The target is YfaZ, a protein from Gammaproteobacteria, and the binder is a helical miniprotein of 63 residues.

Target sequence: MLRRVLLTLVLLGTAGSLQAQELEIALSDEMAEAILADRTSQGRNQSARYGGGVLYNEDKDLLGHLFLTVNNEVEGRWQPVTFGVGVKLYGADLDRSEETVAALAVGGNVGIGIPANIPLAVVLQGYISPNITTGGDADRVTEGHVRLEAEIVSGAHAFVGYRQIKFHMDTFRDERVDDGLHAGLRLQF

Starting binder sequence: SDEAQKLSVEINKAALEFLKEDEDPYSDAEIALYRSIRDMHRNSGSPYAQIAADLVEEFLNAI

This is the structural model for those sequences.
Amino acid sequence: MLRRVLLTLVLLGTAGSLQAQELEIALSDEMAEAILADRTSQGRNQSARYGGGVLYNEDKDLLGHLFLTVNNEVEGRWQPVTFGVGVKLYGADLDRSEETVAALAVGGNVGIGIPANIPLAVVLQGYISPNITTGGDADRVTEGHVRLEAEIVSGAHAFVGYRQIKFHMDTFRDERVDDGLHAGLRLQF
Amino acid sequence: SDEAQKLSVEINKAALEFLKEDEDPYSDAEIALYRSIRDMHRNSGSPYAQIAADLVEEFLNAI
């Protein structure tokens, strides 16, 4: 079932990318995710990136999210650095507990180029929702994400990373929608 | 970019080959979804998207 859902999400994502600038596919042995995004210039070294994605995992949880980030790129002494701030809107149907949750989170990202023979970057992201903007059966969402990215050809990046997306429930339990290593591709059209 | 479109076609081809190996029956909802995917590609006007649409069509005819 997860294999069929993964492959179907890949097909759907490539079709959806015909109307978007970016497609990202991420997968692990426990989850699959597809993201569509666009980017607009906001200035010389500033851009806005916005989009949305769907994640499905082995627990049959379904997570949708929308995001908007504003990023700056600055020239460091030895390598370029990007940093940004943003918001994410999460909605999840947690199948095992039959709970529905939603959250509006704020956060940011930092990307650091690594001087190497191939173009590499390390990306960190983090998001947290305040209790007042978290709804359903959850008090809070937290996301932490570290990723190593490589440009394998023009307009395509491969990546490996670790991500945790966790809903802190009104009860004594946390629900982890993603918690592990993943790999994937980001395509720019 | 042209390279990303070419890679997208290869991704579709590979994914459809793996889906063909799945022996479980496809539901009416799944078939409708694959038809929508085909149509999204068909409607784009891109030559690479026409190739992808043809691949999905062949898959639909095989199941």

The site on the target has two parts. One is a helical stretch near the N-terminus, where Arg3 and Arg4 precede a largely hydrophobic run from Leu7 to Leu18. The other is a patch of strands and loops that includes Val153 to Ala156 and the C-terminal Leu187, Gln188 and Phe189.

Every structure and binding effect described here is computed, and none is measured. Each variant is made from the incumbent, the best design so far, and compared with it.

## Variant 1: H41F

Does H41F push the binder's predicted affinity up or down? Neither, it seems, and the starting design stays.

In the binder's second helix, His41 rests against the target's Ala15 and Leu18. Phe41 keeps Ala15 but exchanges Leu18 for Thr14. One ring appears to cover this mostly nonpolar surface about as well as the other.

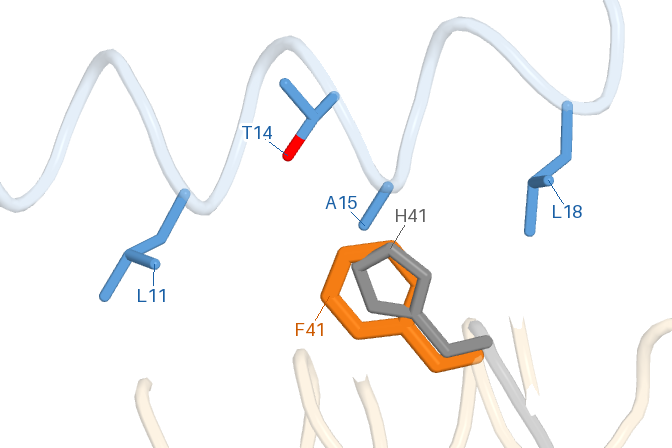
H41F beside the target's Leu11, Thr14, Ala15 and Leu18, with the old side chain gray, the new one orange and target residues blue, as in all the close-ups. In every panel, a dashed line is a polar contact in that particular model; the discussion ignores those that don't recur across predictions.

## Variant 2: F18A

Is F18A an improvement or a regression in modelled binding? Neither; it performs on par and is not kept.

Phe18, in the binder's first helix, touches the target's Leu7, and the much smaller alanine still does. The ring seems to contribute little.

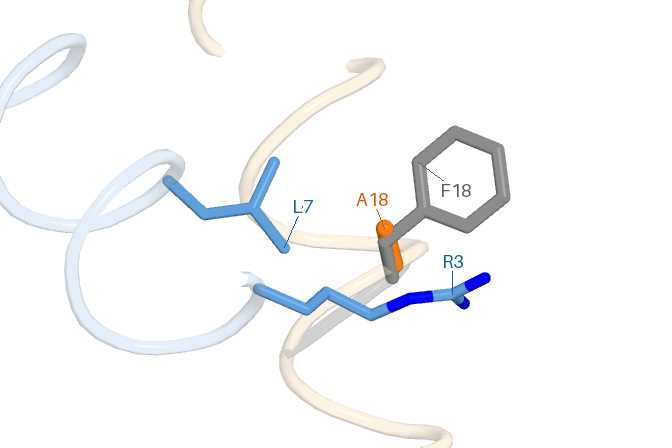
F18A with the target's Arg3 and Leu7.

## Variant 3: S1T+A15Y+Y26D+H41Y

Should S1T+A15Y+Y26D+H41Y go into affinity maturation? No; it is predicted to undermine binding.

In the incumbent, Ser1 grazes the target's C-terminal patch, Ala15 meets target Leu11, Tyr26 lies against target Arg4, and His41 covers target Ala15 and Leu18. The variant cannot be placed reliably on the target, so its contacts are unknown. Crowding by tyrosine at binder position 15 is plausible, but no single edit can be blamed.

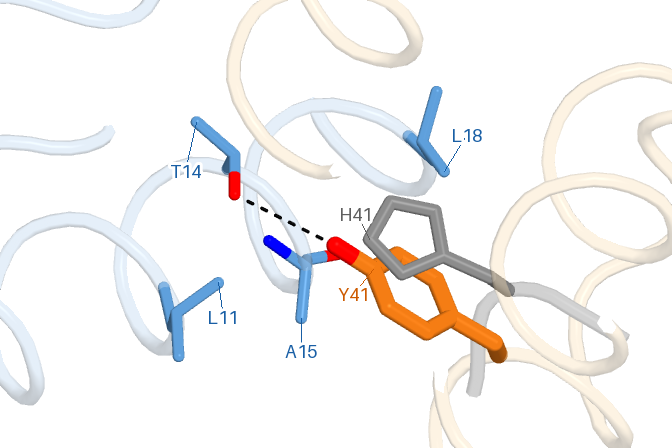
The H41Y edit with the target's Leu11, Thr14, Ala15 and Leu18.

## Variant 4: D22Q

Is predicted binding diminished in the D22Q variant? No; it is greatly enhanced, and this becomes the incumbent.

Asp22, in the loop after the binder's first helix, forms a salt bridge with the target's Arg4. The neutral Gln22 gives that up and only brushes Arg3 and Arg4. The contacts do not explain the gain, though they show that a design can do well without this salt bridge.

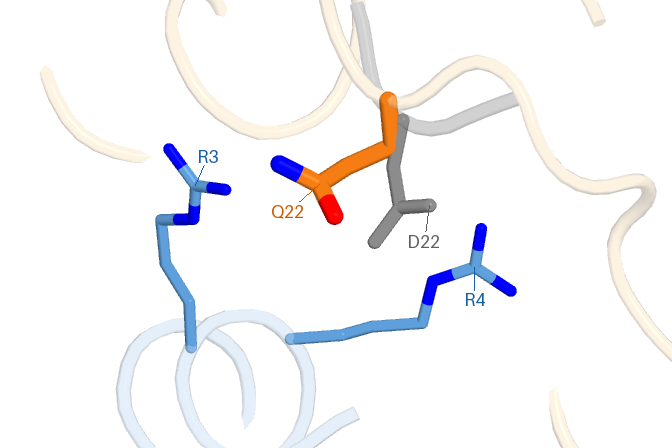
D22Q near the target's Arg3 and Arg4.

## Variant 5: S8E

Does S8E tend to improve or spoil computed binding? It improves it, and the edit is carried forward.

Ser8, in the binder's first helix, contacts only the target's Phe189. Glu8 keeps that contact, reaches Thr14 and Leu187, and hydrogen-bonds to Ser17. The longer side chain probably helps by spanning both parts of the site, with its methylenes against nonpolar groups and its carboxylate paired with a hydroxyl. Binder Leu33 also shifts from target Thr8 to Leu12.

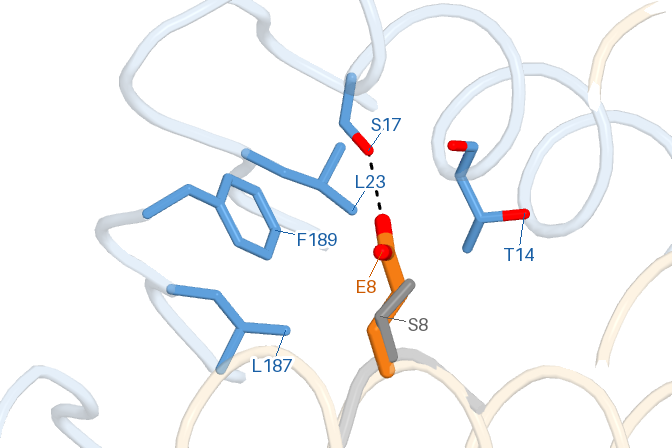
S8E among the target's Thr14, Ser17, Leu23, Leu187 and Phe189.

## Variant 6: L19V

Which way does L19V move the expected affinity? Down, so leucine stays.

From the binder's first helix, Leu19 reaches the target's Arg4, Leu7 and Leu11. The shorter, beta-branched valine meets just Arg3 and Leu7. Binder Ala15 and Leu16 also lose target Leu11, and new contacts with target Val10 evidently do not compensate. Leucine's reach may be what keeps the two helices well seated.

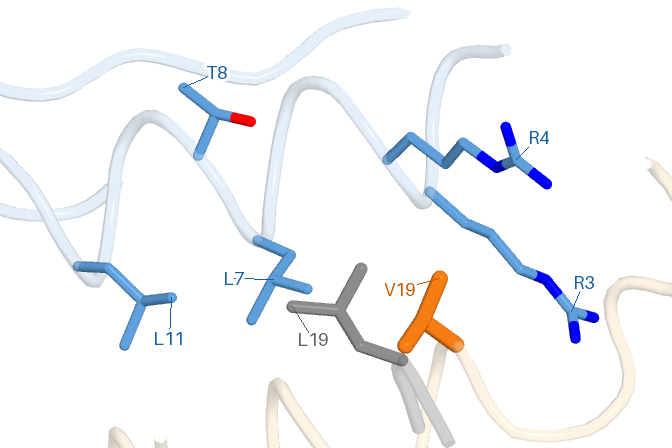
L19V with the target's Arg3, Arg4, Leu7, Thr8 and Leu11.

## Variant 7: V56F

In predicted binding, is V56F a step forward or back? Forward; it becomes the incumbent.

Val56, in the binder's third helix, has no consistent contact with the target. Phe56 is long enough to reach the target's Leu11, which binder Leu19 and Tyr34 now release, while binder Ile11 picks up target Ile25. The ring probably gives Leu11 a better hydrophobic cover than it had before.

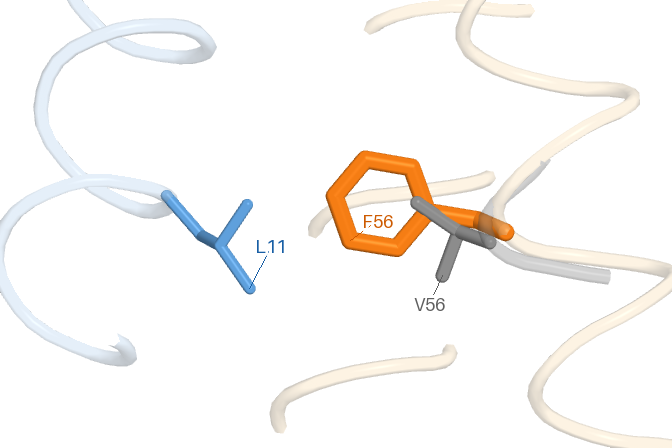
V56F with the target's Leu11.

## Variant 8: A4N

Does A4N belong in the next round of maturation? No; modelled binding falls sharply.

Ala4, near the start of the binder's first helix, sits against the target's Leu187 and Phe189. Asn4 keeps Phe189 and hydrogen-bonds to the backbone of Ser154, Gly155 and Gln188. However, it loses Leu187, and binder Ser1 loses its own bonds to Ser154 and Gln188. The amide may merely displace existing hydrogen bonds while paying to shed water in a snug spot.

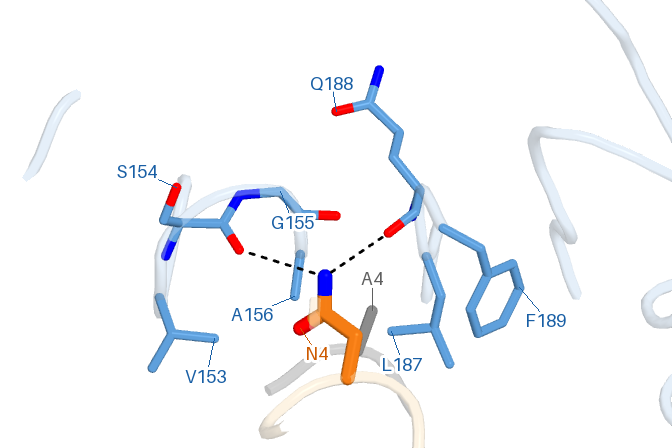
A4N with the target's Val153 to Ala156 and Leu187 to Phe189.

## Variant 9: E30P

Does E30P weaken the computed binding? Yes, and the edit is dropped.

Glu30, in the binder's second helix, forms a salt bridge with the target's Arg4, whereas Pro30 makes no lasting target contact. Farther away, the hydrogen bonds from binder Glu8 to target Ser17 and from binder Ser1 to target Gln188 disappear. The lost charge pair, proline's strain on the helix, or both could be responsible.

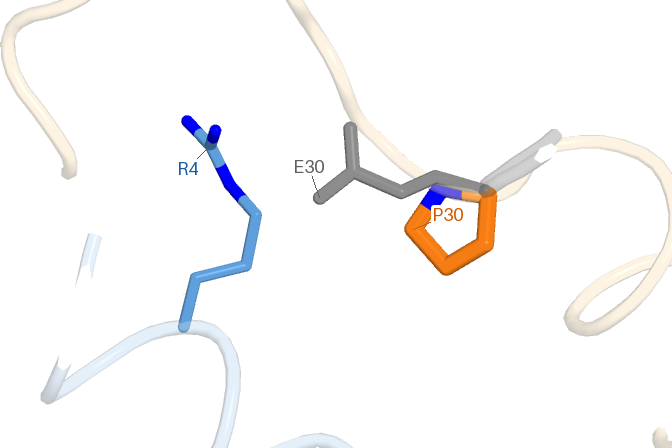
E30P with the target's Arg4.

## Variant 10: F18A

Does F18A, made on the present incumbent, help or harm predicted binding? It seems to do neither, and the incumbent stands.

Binder Phe18 now touches the target's Arg3 as well as Leu7. Alanine retains only Leu7, and binder Asn12 slips off target Leu11. Even with its extra contact, the ring appears dispensable.

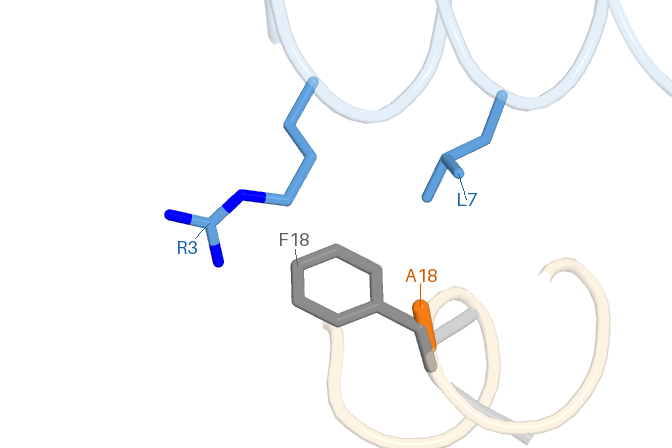
F18A beside the target's Arg3 and Leu7.

## Variant 11: A15W

Does A15W raise or lower the modelled affinity? It lowers it greatly, so alanine stays.

Ala15, in the binder's first helix, lies against the target's Leu11. Tryptophan extends to target Leu7, Val10 and Leu27 too, but the second helix suffers: binder Leu33 loses target Leu12, and binder Ile37 loses target Leu11. The indole probably wedges the surfaces apart, which would also fit the setback in the variant containing A15Y.

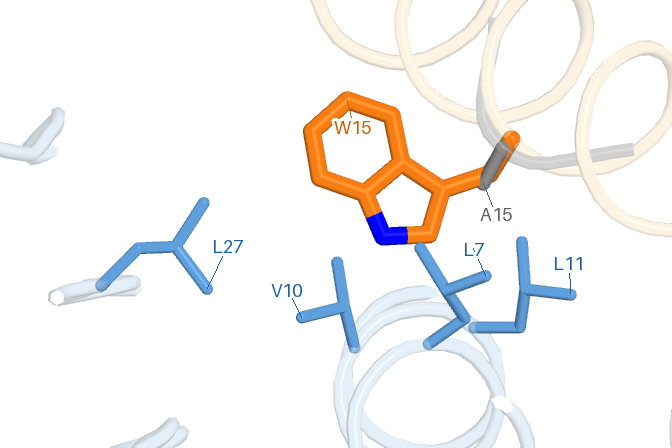
A15W with the target's Leu7, Val10, Leu11 and Leu27.

## Variant 12: A4P+F18A+Q22D+H41F

Is A4P+F18A+Q22D+H41F an improvement or a regression in expected binding? An improvement, and all four edits are carried forward.

Pro4 keeps the target's Phe189 and trades Leu187 for Gly155 and Gln188. Ala18 only grazes target Arg3 and Leu7, Asp22 restores the salt bridge to target Arg4, and Phe41 covers target Thr14, Ala15 and Leu18 as His41 did. Binder Ser1 loses its hydrogen bonds to target Ser154 and Gln188, so that loss alone is unlikely to explain A4N.

Proline is compact, nonpolar and often comfortable in a helix's first turn, so it may suit position 4. Still, A4P is not tested alone, F18A and H41F were each neutral, and Q22D reverses an earlier gain. The credit belongs to the combination.

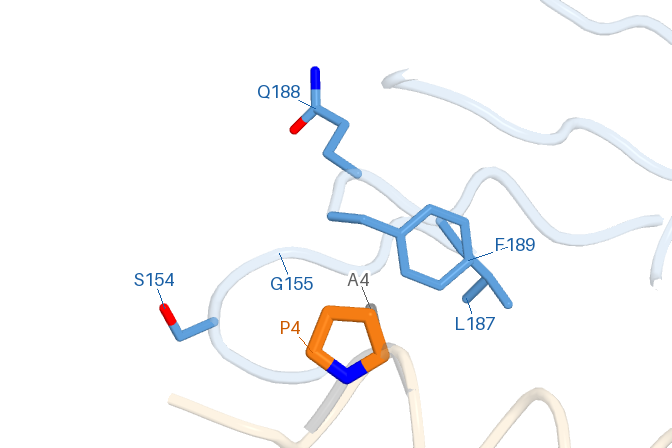
The A4P edit with the target's Ser154, Gly155, Leu187, Gln188 and Phe189.

## Variant 13: A18G

Should A18G be taken into affinity maturation? It is optional; predicted binding seems unaffected, and the incumbent keeps alanine.

Binder Gly18, like Ala18, makes only glancing contact with the target's Arg3 and Leu7. Glycine tends to loosen a helix, but no clear penalty appears here.

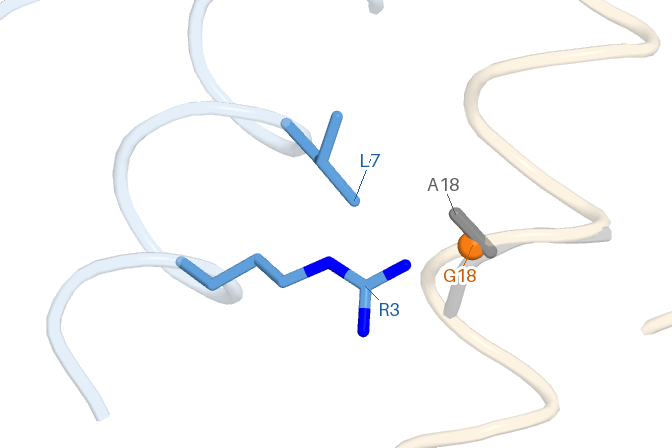
A18G near the target's Arg3 and Leu7.

## Variant 14: A18Y

Is modelled binding diminished by A18Y? No, it is about the same, and the incumbent stays.

Where binder Ala18 hardly reaches the target, Tyr18 lies against Arg3 and Leu7 and hydrogen-bonds to Arg3. At this edge of the interface, the new bond may be worth little more than the bonds to water it replaces.

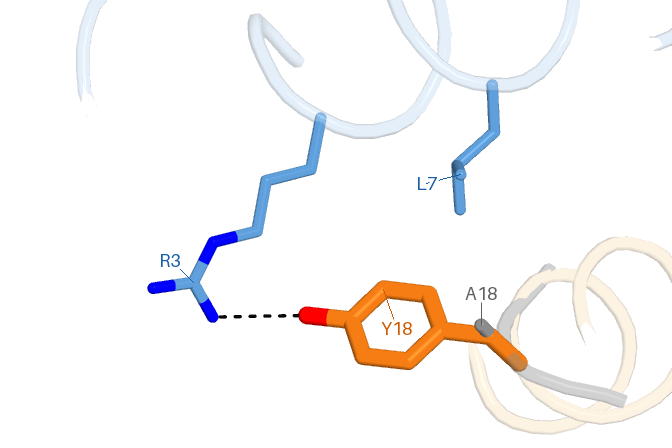
A18Y with the target's Arg3 and Leu7.

## Variant 15: Q5Y

Does Q5Y tend to improve or spoil predicted binding? Neither, apparently, so glutamine remains.

Gln5, in the binder's first helix, leans on the target's Phe189, and Tyr5 does likewise. Binder Ile37 also gains target Ala15. Two aromatic rings can pair favorably, but this pair seems to offer nothing beyond what glutamine supplies.

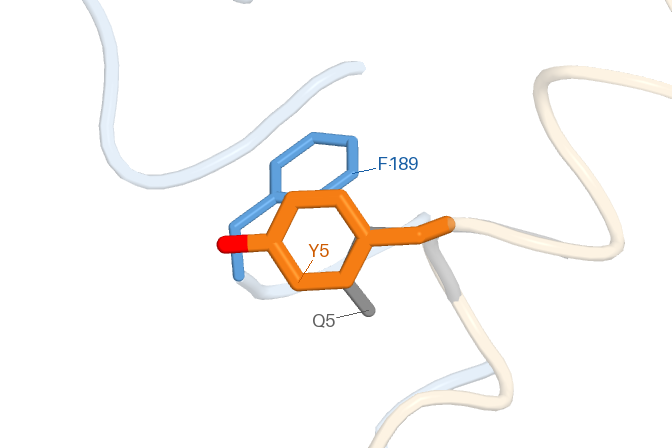
Q5Y with the target's Phe189.

## Variant 16: E8R+L16F+P25N+E30K

Does E8R+L16F+P25N+E30K send the computed affinity up or down? Far down, and none of the edits is kept.

In the incumbent, Glu8 hydrogen-bonds to target Ser17, Leu16 touches target Leu11, and both the Pro25 backbone and the Glu30 side chain hold target Arg4. No trustworthy binding geometry emerges for the variant. Lys30 could repel Arg4, and Arg8 may fit poorly where glutamate did well, but the four effects cannot be separated.

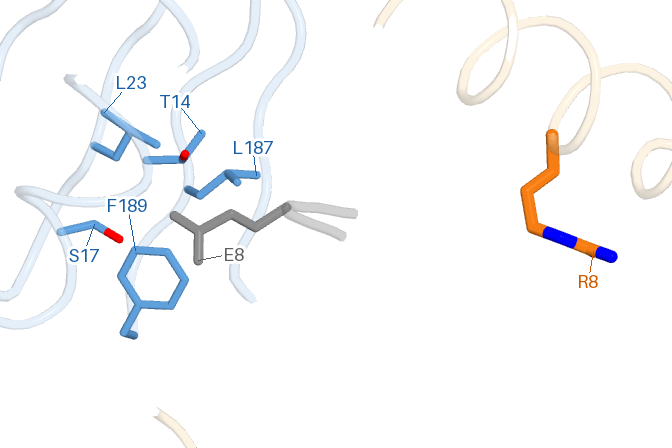
The E8R edit, with the variant laid onto the earlier design's pose, beside the target's Thr14, Ser17, Leu23, Leu187 and Phe189.

## Variant 17: A18F

Is A18F a gain or a loss in predicted binding? Neither; it matches the incumbent, which stays.

The restored binder Phe18 skims the target's Arg3 and Leu7, much as alanine does. With glycine, alanine, tyrosine and phenylalanine all faring alike, this position seems to bear little of the load.

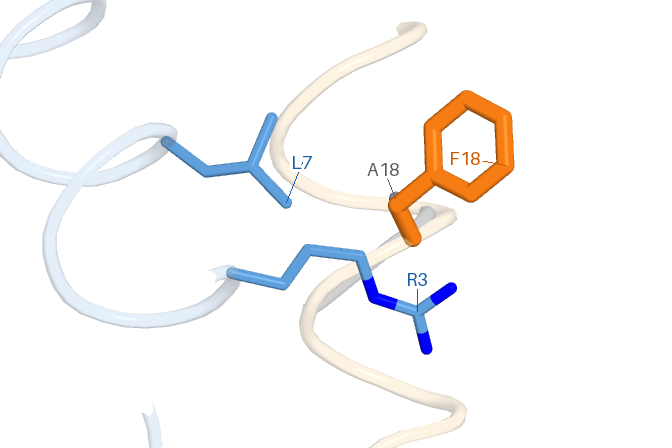
A18F with the target's Arg3 and Leu7.

## The overall best design

The best design is variant 12, which is predicted to bind far better than the start and has a confidently modelled interface. It carries A4P, S8E, F18A, H41F and V56F, with position 22 back at its original aspartate.

Final binder sequence: SDEPQKLEVEINKAALEALKEDEDPYSDAEIALYRSIRDMFRNSGSPYAQIAADLFEEFLNAI

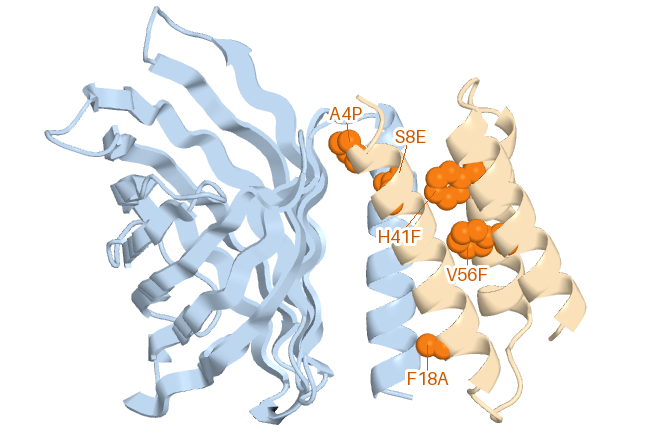
The whole final complex, with the target pale blue, the binder pale orange and the side chains that differ from the start shown as orange spheres.

## What this target wants

Along the target's N-terminal helix, the predictions favor a close hydrophobic fit. Target Leu11 is central, met by binder Asn12, Ala15, Leu16 and Phe56. They favor a small residue at binder position 15, leucine over valine at 19, and phenylalanine over valine at 56. Binder Leu33, Tyr34, Ile37, Met40 and Phe41 cover the helix from Thr8 to Leu18, with histidine serving about equally at 41.

Around the target's Phe189, the models favor a compact nonpolar residue, alanine or proline, at binder position 4. At position 8 they favor glutamate, which links this patch to the target's Thr14 and Ser17.

The target's Arg3 and Arg4 face an acidic region of the binder, made of Glu21, Asp22 and Glu30, with backbone hydrogen bonds from Asp24 and Pro25. The predictions support keeping Glu30, whereas position 22 can work as glutamine or aspartate, perhaps depending on the other edits present. Position 18 is permissive, and position 5 accepts glutamine or tyrosine.

The predictions disfavor bulk at binder position 15, asparagine at 4, valine at 19 and proline at 30, and give more tentative grounds to avoid positive charges at 8 and 30. They favor added contacts only where the surrounding fit can accommodate them.